# Side-chain substitutions in an antibody Fv against an S26 family signal peptidase

The target is the S26 family signal peptidase from a Candidatus Aenigmatarchaeota archaeon.

Target sequence: MLPLSRYRVTGRSMEPNFFDGDYVIAFSYIFNKPKIGDVIVFKKGKMFLIKRIEKAGDIKIVVTGDNSKNKFIVYKKDILGKVISRI

Starting Fv, with heavy and light chains each numbered sequentially: VH: EVQLVESGGGLIQPGGSLRLSCSASEFIFSLFPMTWVRQAPGKGLEWVSIIDFGGSTDYADSVKGRFSISRDDSRNTLYLQMNSLRAEDTAVYYCARVEALVGDPQPITIFEIWGQGTMVTVSS VL: QSALTQPPSASGSPGQSVTISCTGTRSNIGRYNYVSWYQQHPGKAPKLIISEVSKRPSGVPARFSGSKSGNRASLTVSGLQTEDEADYYCSSPTDSGSYVVFGTGTKVTVL

Co-folded model of the target and the binder:
Amino acid sequence: MLPLSRYRVTGRSMEPNFFDGDYVIAFSYIFNKPKIGDVIVFKKGKMFLIKRIEKAGDIKIVVTGDNSKNKFIVYKKDILGKVISRI
Amino acid sequence: EVQLVESGGGLIQPGGSLRLSCSASEFIFSLFPMTWVRQAPGKGLEWVSIIDFGGSTDYADSVKGRFSISRDDSRNTLYLQMNSLRAEDTAVYYCARVEALVGDPQPITIFEIWGQGTMVTVSS
Amino acid sequence: QSALTQPPSASGSPGQSVTISCTGTRSNIGRYNYVSWYQQHPGKAPKLIISEVSKRPSGVPARFSGSKSGNRASLTVSGLQTEDEADYYCSSPTDSGSYVVFGTGTKVTVL
Repeated sequence: MLPLSRYRVTGRSMEPNFFDGDYVIAFSYIFNKPKIGDVIVFKKGKMFLIKRIEKAGDIKIVVTGDNSKNKFIVYKKDILGKVISRI
Repeated sequence: EVQLVESGGGLIQPGGSLRLSCSASEFIFSLFPMTWVRQAPGKGLEWVSIIDFGGSTDYADSVKGRFSISRDDSRNTLYLQMNSLRAEDTAVYYCARVEALVGDPQPITIFEIWGQGTMVTVSS
Repeated sequence: QSALTQPPSASGSPGQSVTISCTGTRSNIGRYNYVSWYQQHPGKAPKLIISEVSKRPSGVPARFSGSKSGNRASLTVSGLQTEDEADYYCSSPTDSGSYVVFGTGTKVTVL
């Protein structure tokens, strides 16, 4: 498995930092650990979500959108990577 | 030009096995989920299987336990291992590149680029 | 697992409009705004022409448009041309069983 993945952003939950139709590249956490402020892509069931880390525990991570107040509990095993580039 | 080329189809007896390949070119294969969709002669499209870039897989109930999807990112190739083949598996098998979406909670189901297909015939 | 229901055929003369329905349930079309439409010419692979109910990929002519209301999606081909003669399939994510469900297909004939 390579550490990179590419996504097209949908919706407005990450405005003003990411807009609907933006393309992003995510890099998996193979050399570092998730940190508060990181923007991550994670899998929930059959879906991919993009959110910012608000709280980072040992097993659980709390994330939220930049333009939304909805919070999610994310397990580290479900994280696909940290957004490192918008293209 | 982005291209997907399937191969490995043919005539096989019921109970037999066959491995399909899908070679990808002109894009970074590892960045995309990939899927197999089949079409029996004169019939419509039926989703078969999907694999994401994290290696997570899913299968239609009709093939679960008999088919196995895999990918080799170093060779830009998608595979479908088909075991315990039945007459109802007779179809053209297409591979397709999936547009991975991220944002609001929505399933990934957009099949943006398709290969031309490879024919599998399961007959005595 | 039930396919999405489409009329088996539709026809029109060059320049006319043809609308194809795609009827599902609350567990698929009614729940998700991710209806896709695929065009398939005889002997060829399917080609994506509409995604996300109404979005056209680059290179798809503006005469193709999509919409959705409740459990039903529609594809409209306006200004019908001879090259539009093909089979058309809708698809949707579904809560039940499969990852995605396809429609039964509609053969469009240009008269």

All structures here are computed models, and the binding outcomes drawn from them are predictions, not measurements.

1. Here heavy E99Y lowers predicted binding relative to the starting design, our first baseline. In CDR-H3, the glutamate lies against target R8 and forms a salt bridge with it. Tyrosine gives up that charge pairing and adds bulk, a likely cause of the loss, although the variant cannot be placed reliably on the target.

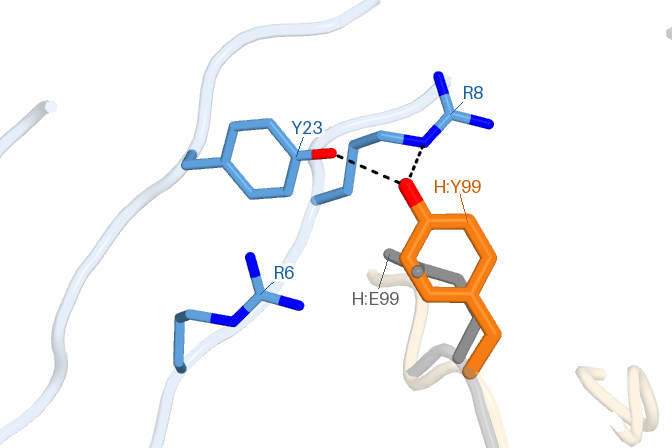
Heavy E99Y beside target R6, R8 and Y23, with the old side chain gray, the new one orange and target residues blue. Only one of the repeated predictions is pictured each time, with dashes for its possible hydrogen bonds; the text follows the consensus of the predictions, so the two can differ.

2. The computed binding call for heavy L31W is a loss. This CDR-H1 leucine rests on the strand formed by target L4, S5 and R6. Tryptophan is also hydrophobic but may be too large for the spot; its modeled position is too uncertain to confirm this.

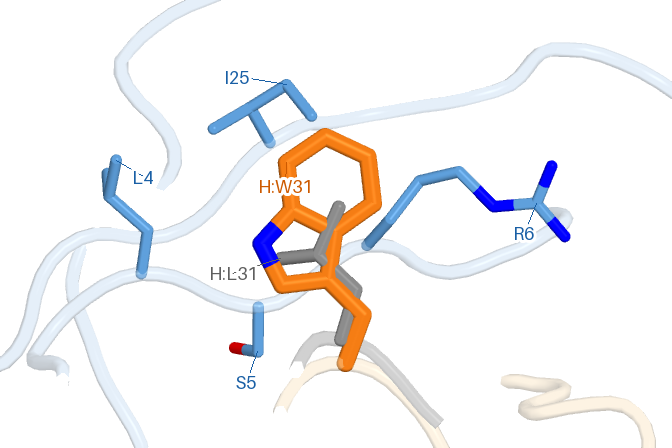
Heavy L31W with target L4, S5, R6 and I25.

3. Owing to heavy V102A, the complex is predicted to strengthen. The CDR-H3 valine sits among target Y7, V9, V41, F48, L49 and I50. Alanine lets go of target V9 and L49 but keeps the remaining packing and the backbone-to-backbone hydrogen bonds with target R8 and T10. A smaller side chain may let the loop settle more comfortably into this hydrophobic site. The variant becomes the baseline.

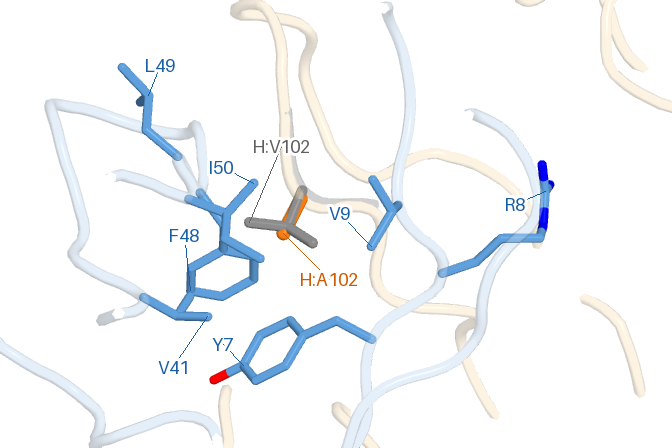
Heavy V102A among target Y7, R8, V9, V41, F48, L49 and I50.

4. The heavy L31Y mutant is classed as reducing predicted affinity. In the current baseline, leucine touches target L4, S5, R6 and I25, and its backbone hydrogen-bonds to that of R6. Tyrosine preserves all of this except the contact with target S5. Together with the tryptophan result, this suggests that large aromatic rings fit the surface less well than leucine.

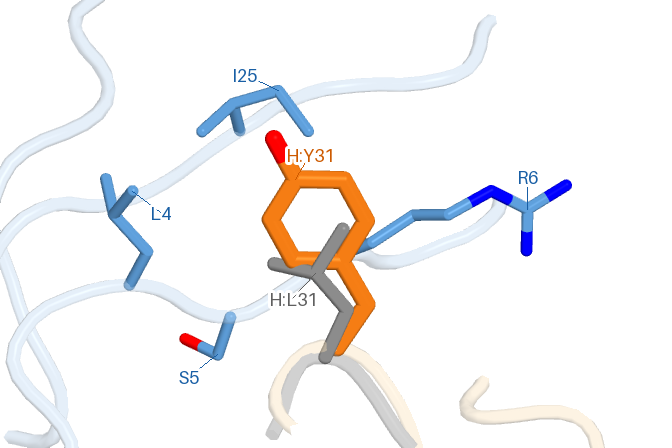
Heavy L31Y with target L4, S5, R6 and I25.

5. Here heavy F32D sharply lowers predicted binding. The CDR-H1 phenylalanine lies against target R6, and arginine offers a good packing surface for an aromatic ring. Aspartate could in principle form a salt bridge, but the variant yields no dependable model. Opposite charge apparently cannot stand in for the ring.

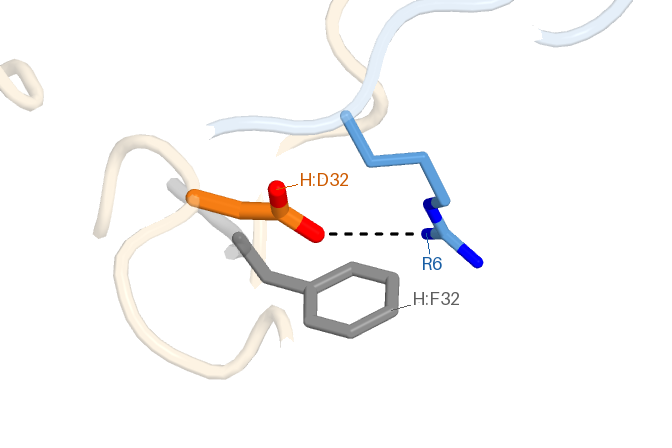
Heavy F32D beside target R6.

6. The computed binding call for heavy D52I is a gain. In CDR-H2, aspartate forms a salt bridge with target K43, whereas isoleucine packs against both target K43 and F48. Lysine has a long hydrocarbon stem, and covering it along with the phenyl ring is plausibly worth more than the ion pair. The baseline now carries heavy V102A and D52I.

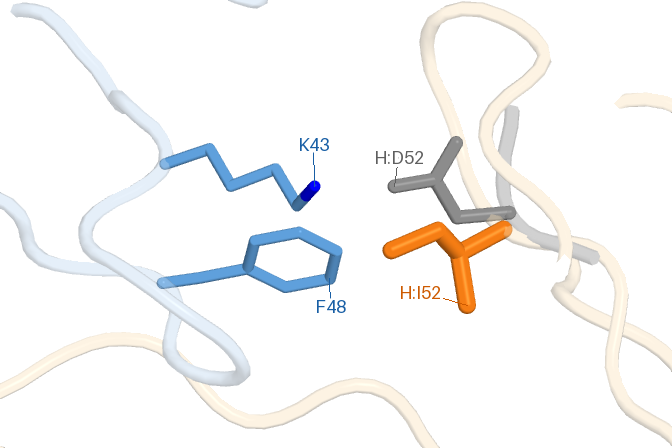
Heavy D52I with target K43 and F48.

7. Owing to heavy G103Y, the modeled complex weakens greatly. This CDR-H3 glycine makes a backbone-to-backbone hydrogen bond with target F48. Such a close approach probably leaves little room for a ring, or needs a conformation that glycine adopts easily. With no trustworthy structure for the variant, these explanations cannot be separated.

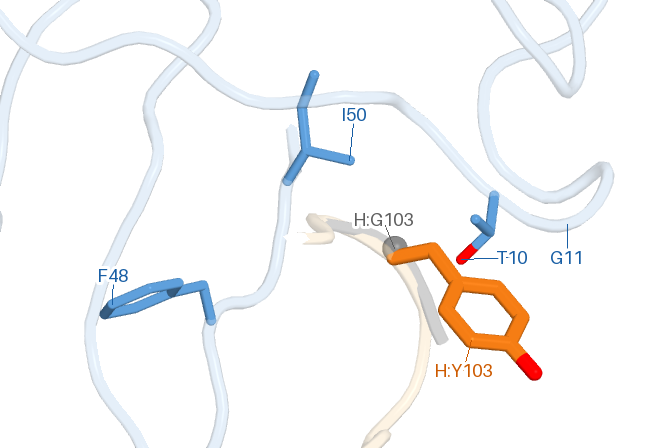
Heavy G103Y with target T10, G11, F48 and I50.

8. The heavy D104E mutant is predicted to be roughly affinity-neutral. The CDR-H3 aspartate has a hydrogen bond to target S13 and a salt bridge to target K51. Glutamate instead rests against target T10 and hydrogen-bonds to it through the backbone. One arrangement seems to compensate for the other, and the baseline keeps aspartate.

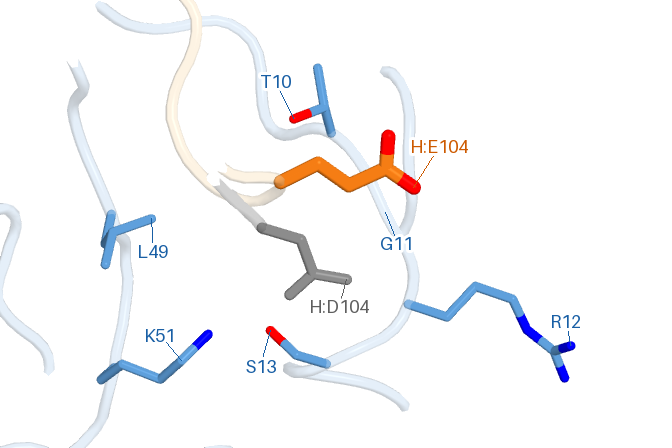
Heavy D104E with target T10, G11, R12, S13, L49 and K51.

9. Here heavy S30G keeps predicted binding about steady. The CDR-H1 serine packs against target L2, while glycine only grazes target L2 and L4. Heavy D73, in the framework, also loses its contact with target L2. Packing at this end of the target therefore appears to contribute little. Serine stays.

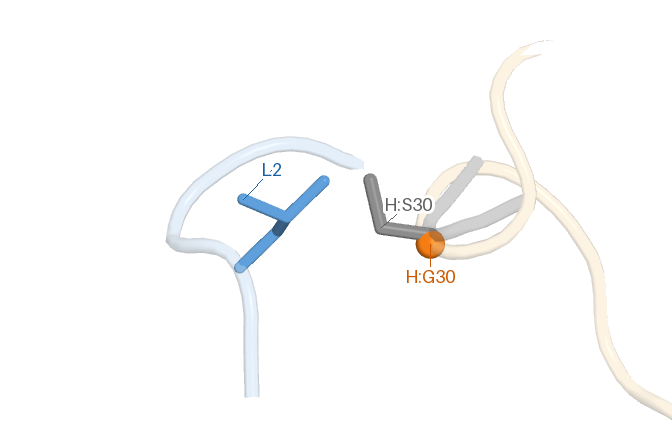
Heavy S30G beside target L2.

10. The computed binding call for heavy G54I is a loss. The CDR-H2 glycine just brushes target L80. Isoleucine reaches target M1, but neighboring heavy F53 comes away from target Y7 and F48, and heavy D73 from target L2. The new contact probably does not repay the lost aromatic packing, so judge a substitution by its neighbors too.

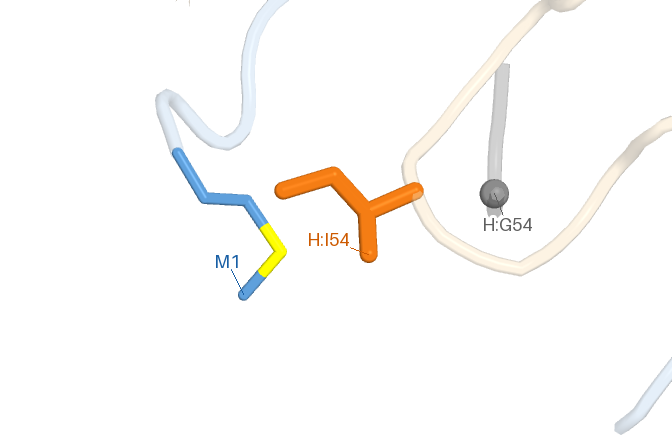
Heavy G54I near target M1, with the old binder laid onto the new pose.

11. Owing to heavy F32Q, the complex is expected to weaken. Phenylalanine lies against target R6, which glutamine hardly reaches. Both an acidic and a neutral polar replacement have now fared worse, supporting the inference that this position needs the broad packing surface of the ring.

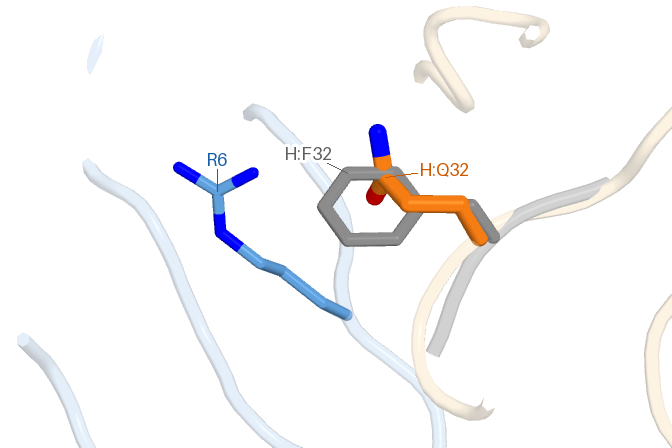
Heavy F32Q beside target R6.

12. The heavy L31D mutant is classed as strongly reducing predicted affinity. Leucine covers target L4, S5, R6 and I25, while the aspartate variant has no reliably modeled binding arrangement. A short, charged group probably suits this partly hydrophobic patch poorly, despite the nearby arginine. Leucine seems to offer both suitable size and nonpolar character.

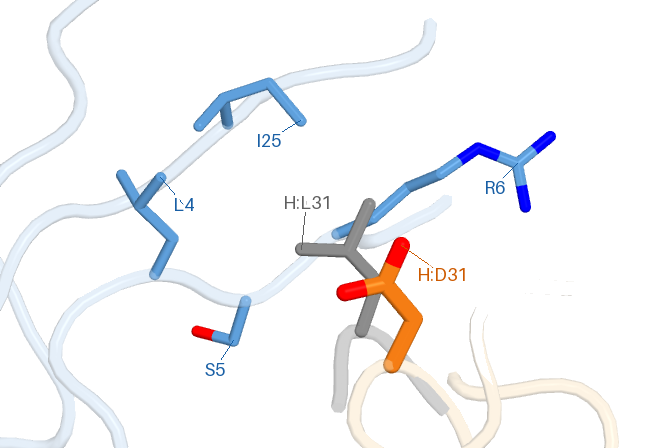
Heavy L31D with target L4, S5, R6 and I25.

13. Here heavy I52Q lowers predicted binding by a wide margin. Isoleucine contacts target K43 and F48, but glutamine retains only F48. A new contact between heavy P107 and target M47 does not make up the difference. The likely costs are the lost lysine contact and a polar amide placed against a hydrophobic ring.

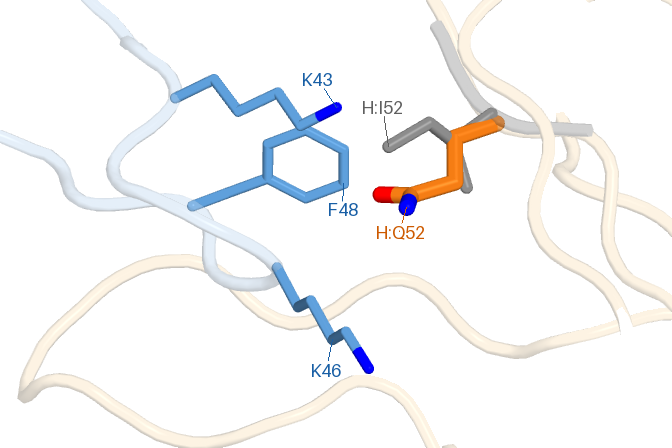
Heavy I52Q with target K43, K46 and F48.

14. The computed binding call for heavy I52W is a loss. Tryptophan also keeps target F48 and loses target K43, and heavy F53 parts from target L80. The penalty is smaller than with glutamine, which suggests that hydrophobicity helps here but that a compact shape matters as well.

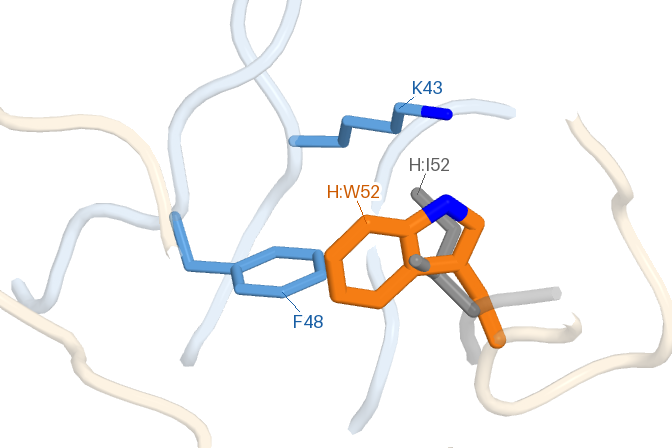
Heavy I52W with target K43 and F48.

15. Owing to heavy I108S, the modeled complex strengthens. The CDR-H3 isoleucine packs against target F48, which serine scarcely touches, but contacts appear elsewhere. Heavy I52 now meets target K46, heavy D58 regains the salt bridge to K46 that it had in the starting design, and the backbone of heavy D104 hydrogen-bonds to target T10. Removing bulk may let the surrounding loops seat better. Heavy I108S joins V102A and D52I in the baseline.

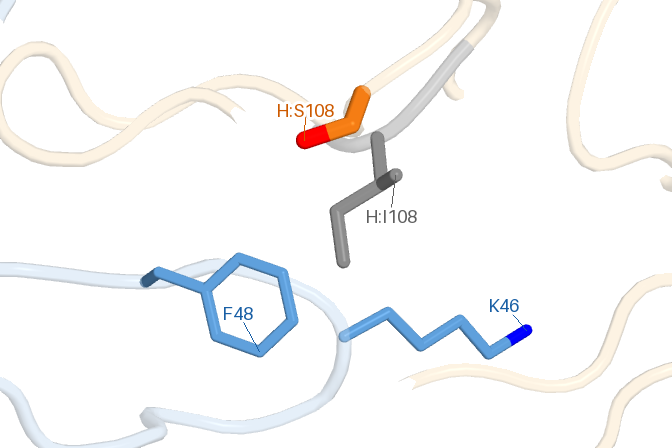
Heavy I108S with target K46 and F48.

16. The heavy L101Y mutant is predicted to be affinity-reducing. At this CDR-H3 position, leucine and tyrosine both lie against target R8 and T10. The variant even adds a hydrogen bond from light Y99 to the backbone of target K46, so the contacts do not explain the loss.

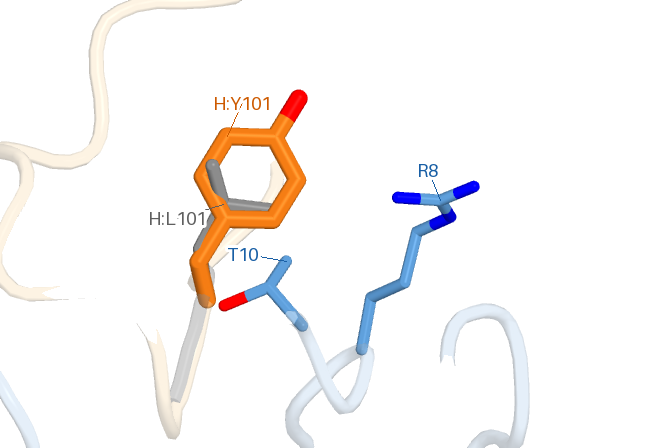
Heavy L101Y with target R8 and T10.

17. Here heavy I52Q, repeated on the baseline that includes heavy I108S, again lowers predicted binding sharply. Isoleucine now spans target K46 and F48, and glutamine holds only F48. Heavy S56 also loses its hydrogen bond to target K43, and heavy A100 its packing with target F48. A large loss in both backgrounds strengthens the inference that an amide cannot do isoleucine's job.

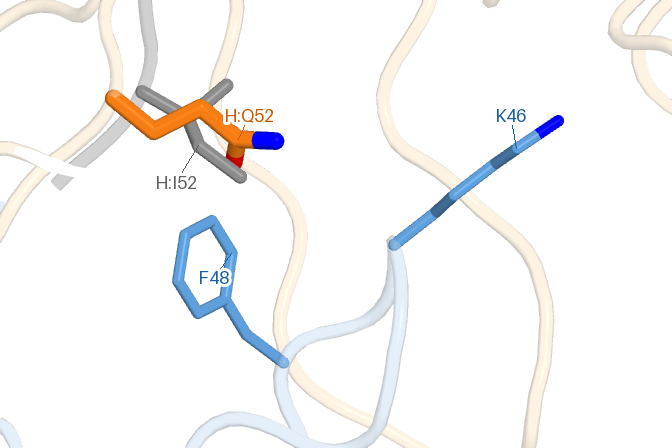
Heavy I52Q with target K46 and F48.

18. The computed binding call for heavy P105K is essentially no change. The CDR-H3 proline rests on target M47, whereas lysine only skims target M47 and L49. Heavy I52 also loses contact with target K46. These contacts seem dispensable in this setting, but lysine brings no clear advantage and proline stays.

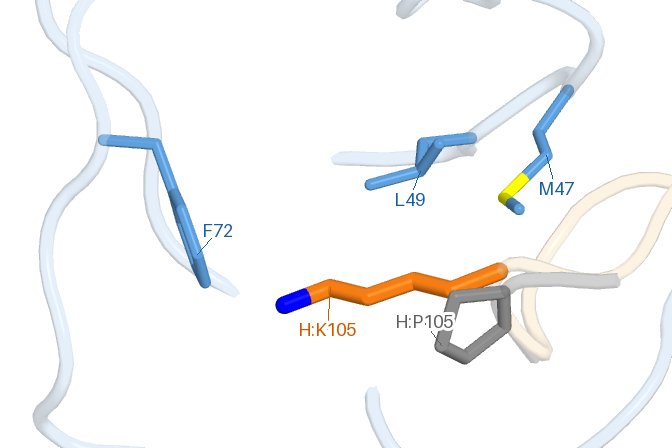
Heavy P105K with target M47, L49 and F72.

The best design overall carries heavy D52I, V102A and I108S, with the light chain unchanged. It is predicted to bind far better than the starting design, and its interface is modeled with confidence.

Final sequence: VH: EVQLVESGGGLIQPGGSLRLSCSASEFIFSLFPMTWVRQAPGKGLEWVSIIIFGGSTDYADSVKGRFSISRDDSRNTLYLQMNSLRAEDTAVYYCARVEALAGDPQPSTIFEIWGQGTMVTVSS VL: QSALTQPPSASGSPGQSVTISCTGTRSNIGRYNYVSWYQQHPGKAPKLIISEVSKRPSGVPARFSGSKSGNRASLTVSGLQTEDEADYYCSSPTDSGSYVVFGTGTKVTVL

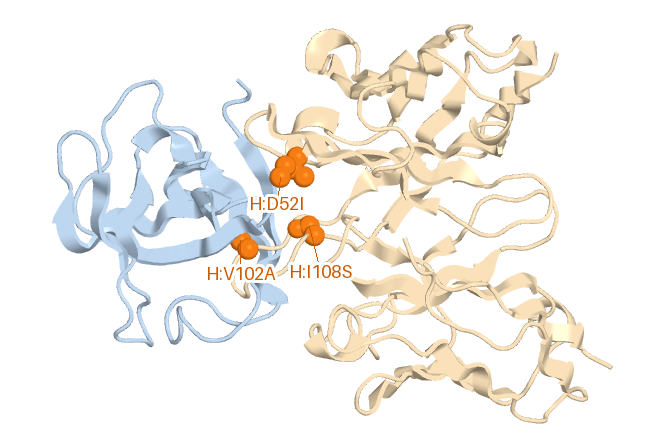
The whole final complex, with the target pale blue, the binder pale orange and the side chains that differ from the start as orange spheres.

What does this target want from a binder? The predictions favor a CDR-H3 that pairs closely with the target's backbone: heavy A100, A102 and D104 bond along target R8 and T10, and heavy G103 bonds to target F48. Small side chains suit this loop, with alanine preferred to valine at heavy 102, glycine to tyrosine at heavy 103, and serine to isoleucine at heavy 108.

Around that core, the predictions favor hydrophobic side chains of matched size. Leucine at heavy 31 covers target L4 to R6, phenylalanine at heavy 32 meets target R6, and leucine at heavy 101 lies on target R8 and T10. A compact isoleucine at heavy 52 suits target F48 and the nearby lysines, while glycine at heavy 54 appears to leave heavy F53 free to pack against target Y7 and F48.

Glutamate is favored over tyrosine at heavy 99, where it pairs with target R8 in the starting model and target R6 in the final one. Other polar links are present but untested by substitution: heavy S56 to target K43, heavy D58 to target K46, light E52 to target R8, and light K55 to target D20. Heavy 30, 104 and 105 each tolerate the one replacement tried.

The predictions disfavor large aromatics at heavy 31, 52, 99, 101 and 103, added bulk at heavy 54, and polar or acidic groups at heavy 31, 32 and 52. At those last three positions, a fitted nonpolar side chain is predicted to bind better than aspartate, even though each faces a target arginine or lysine.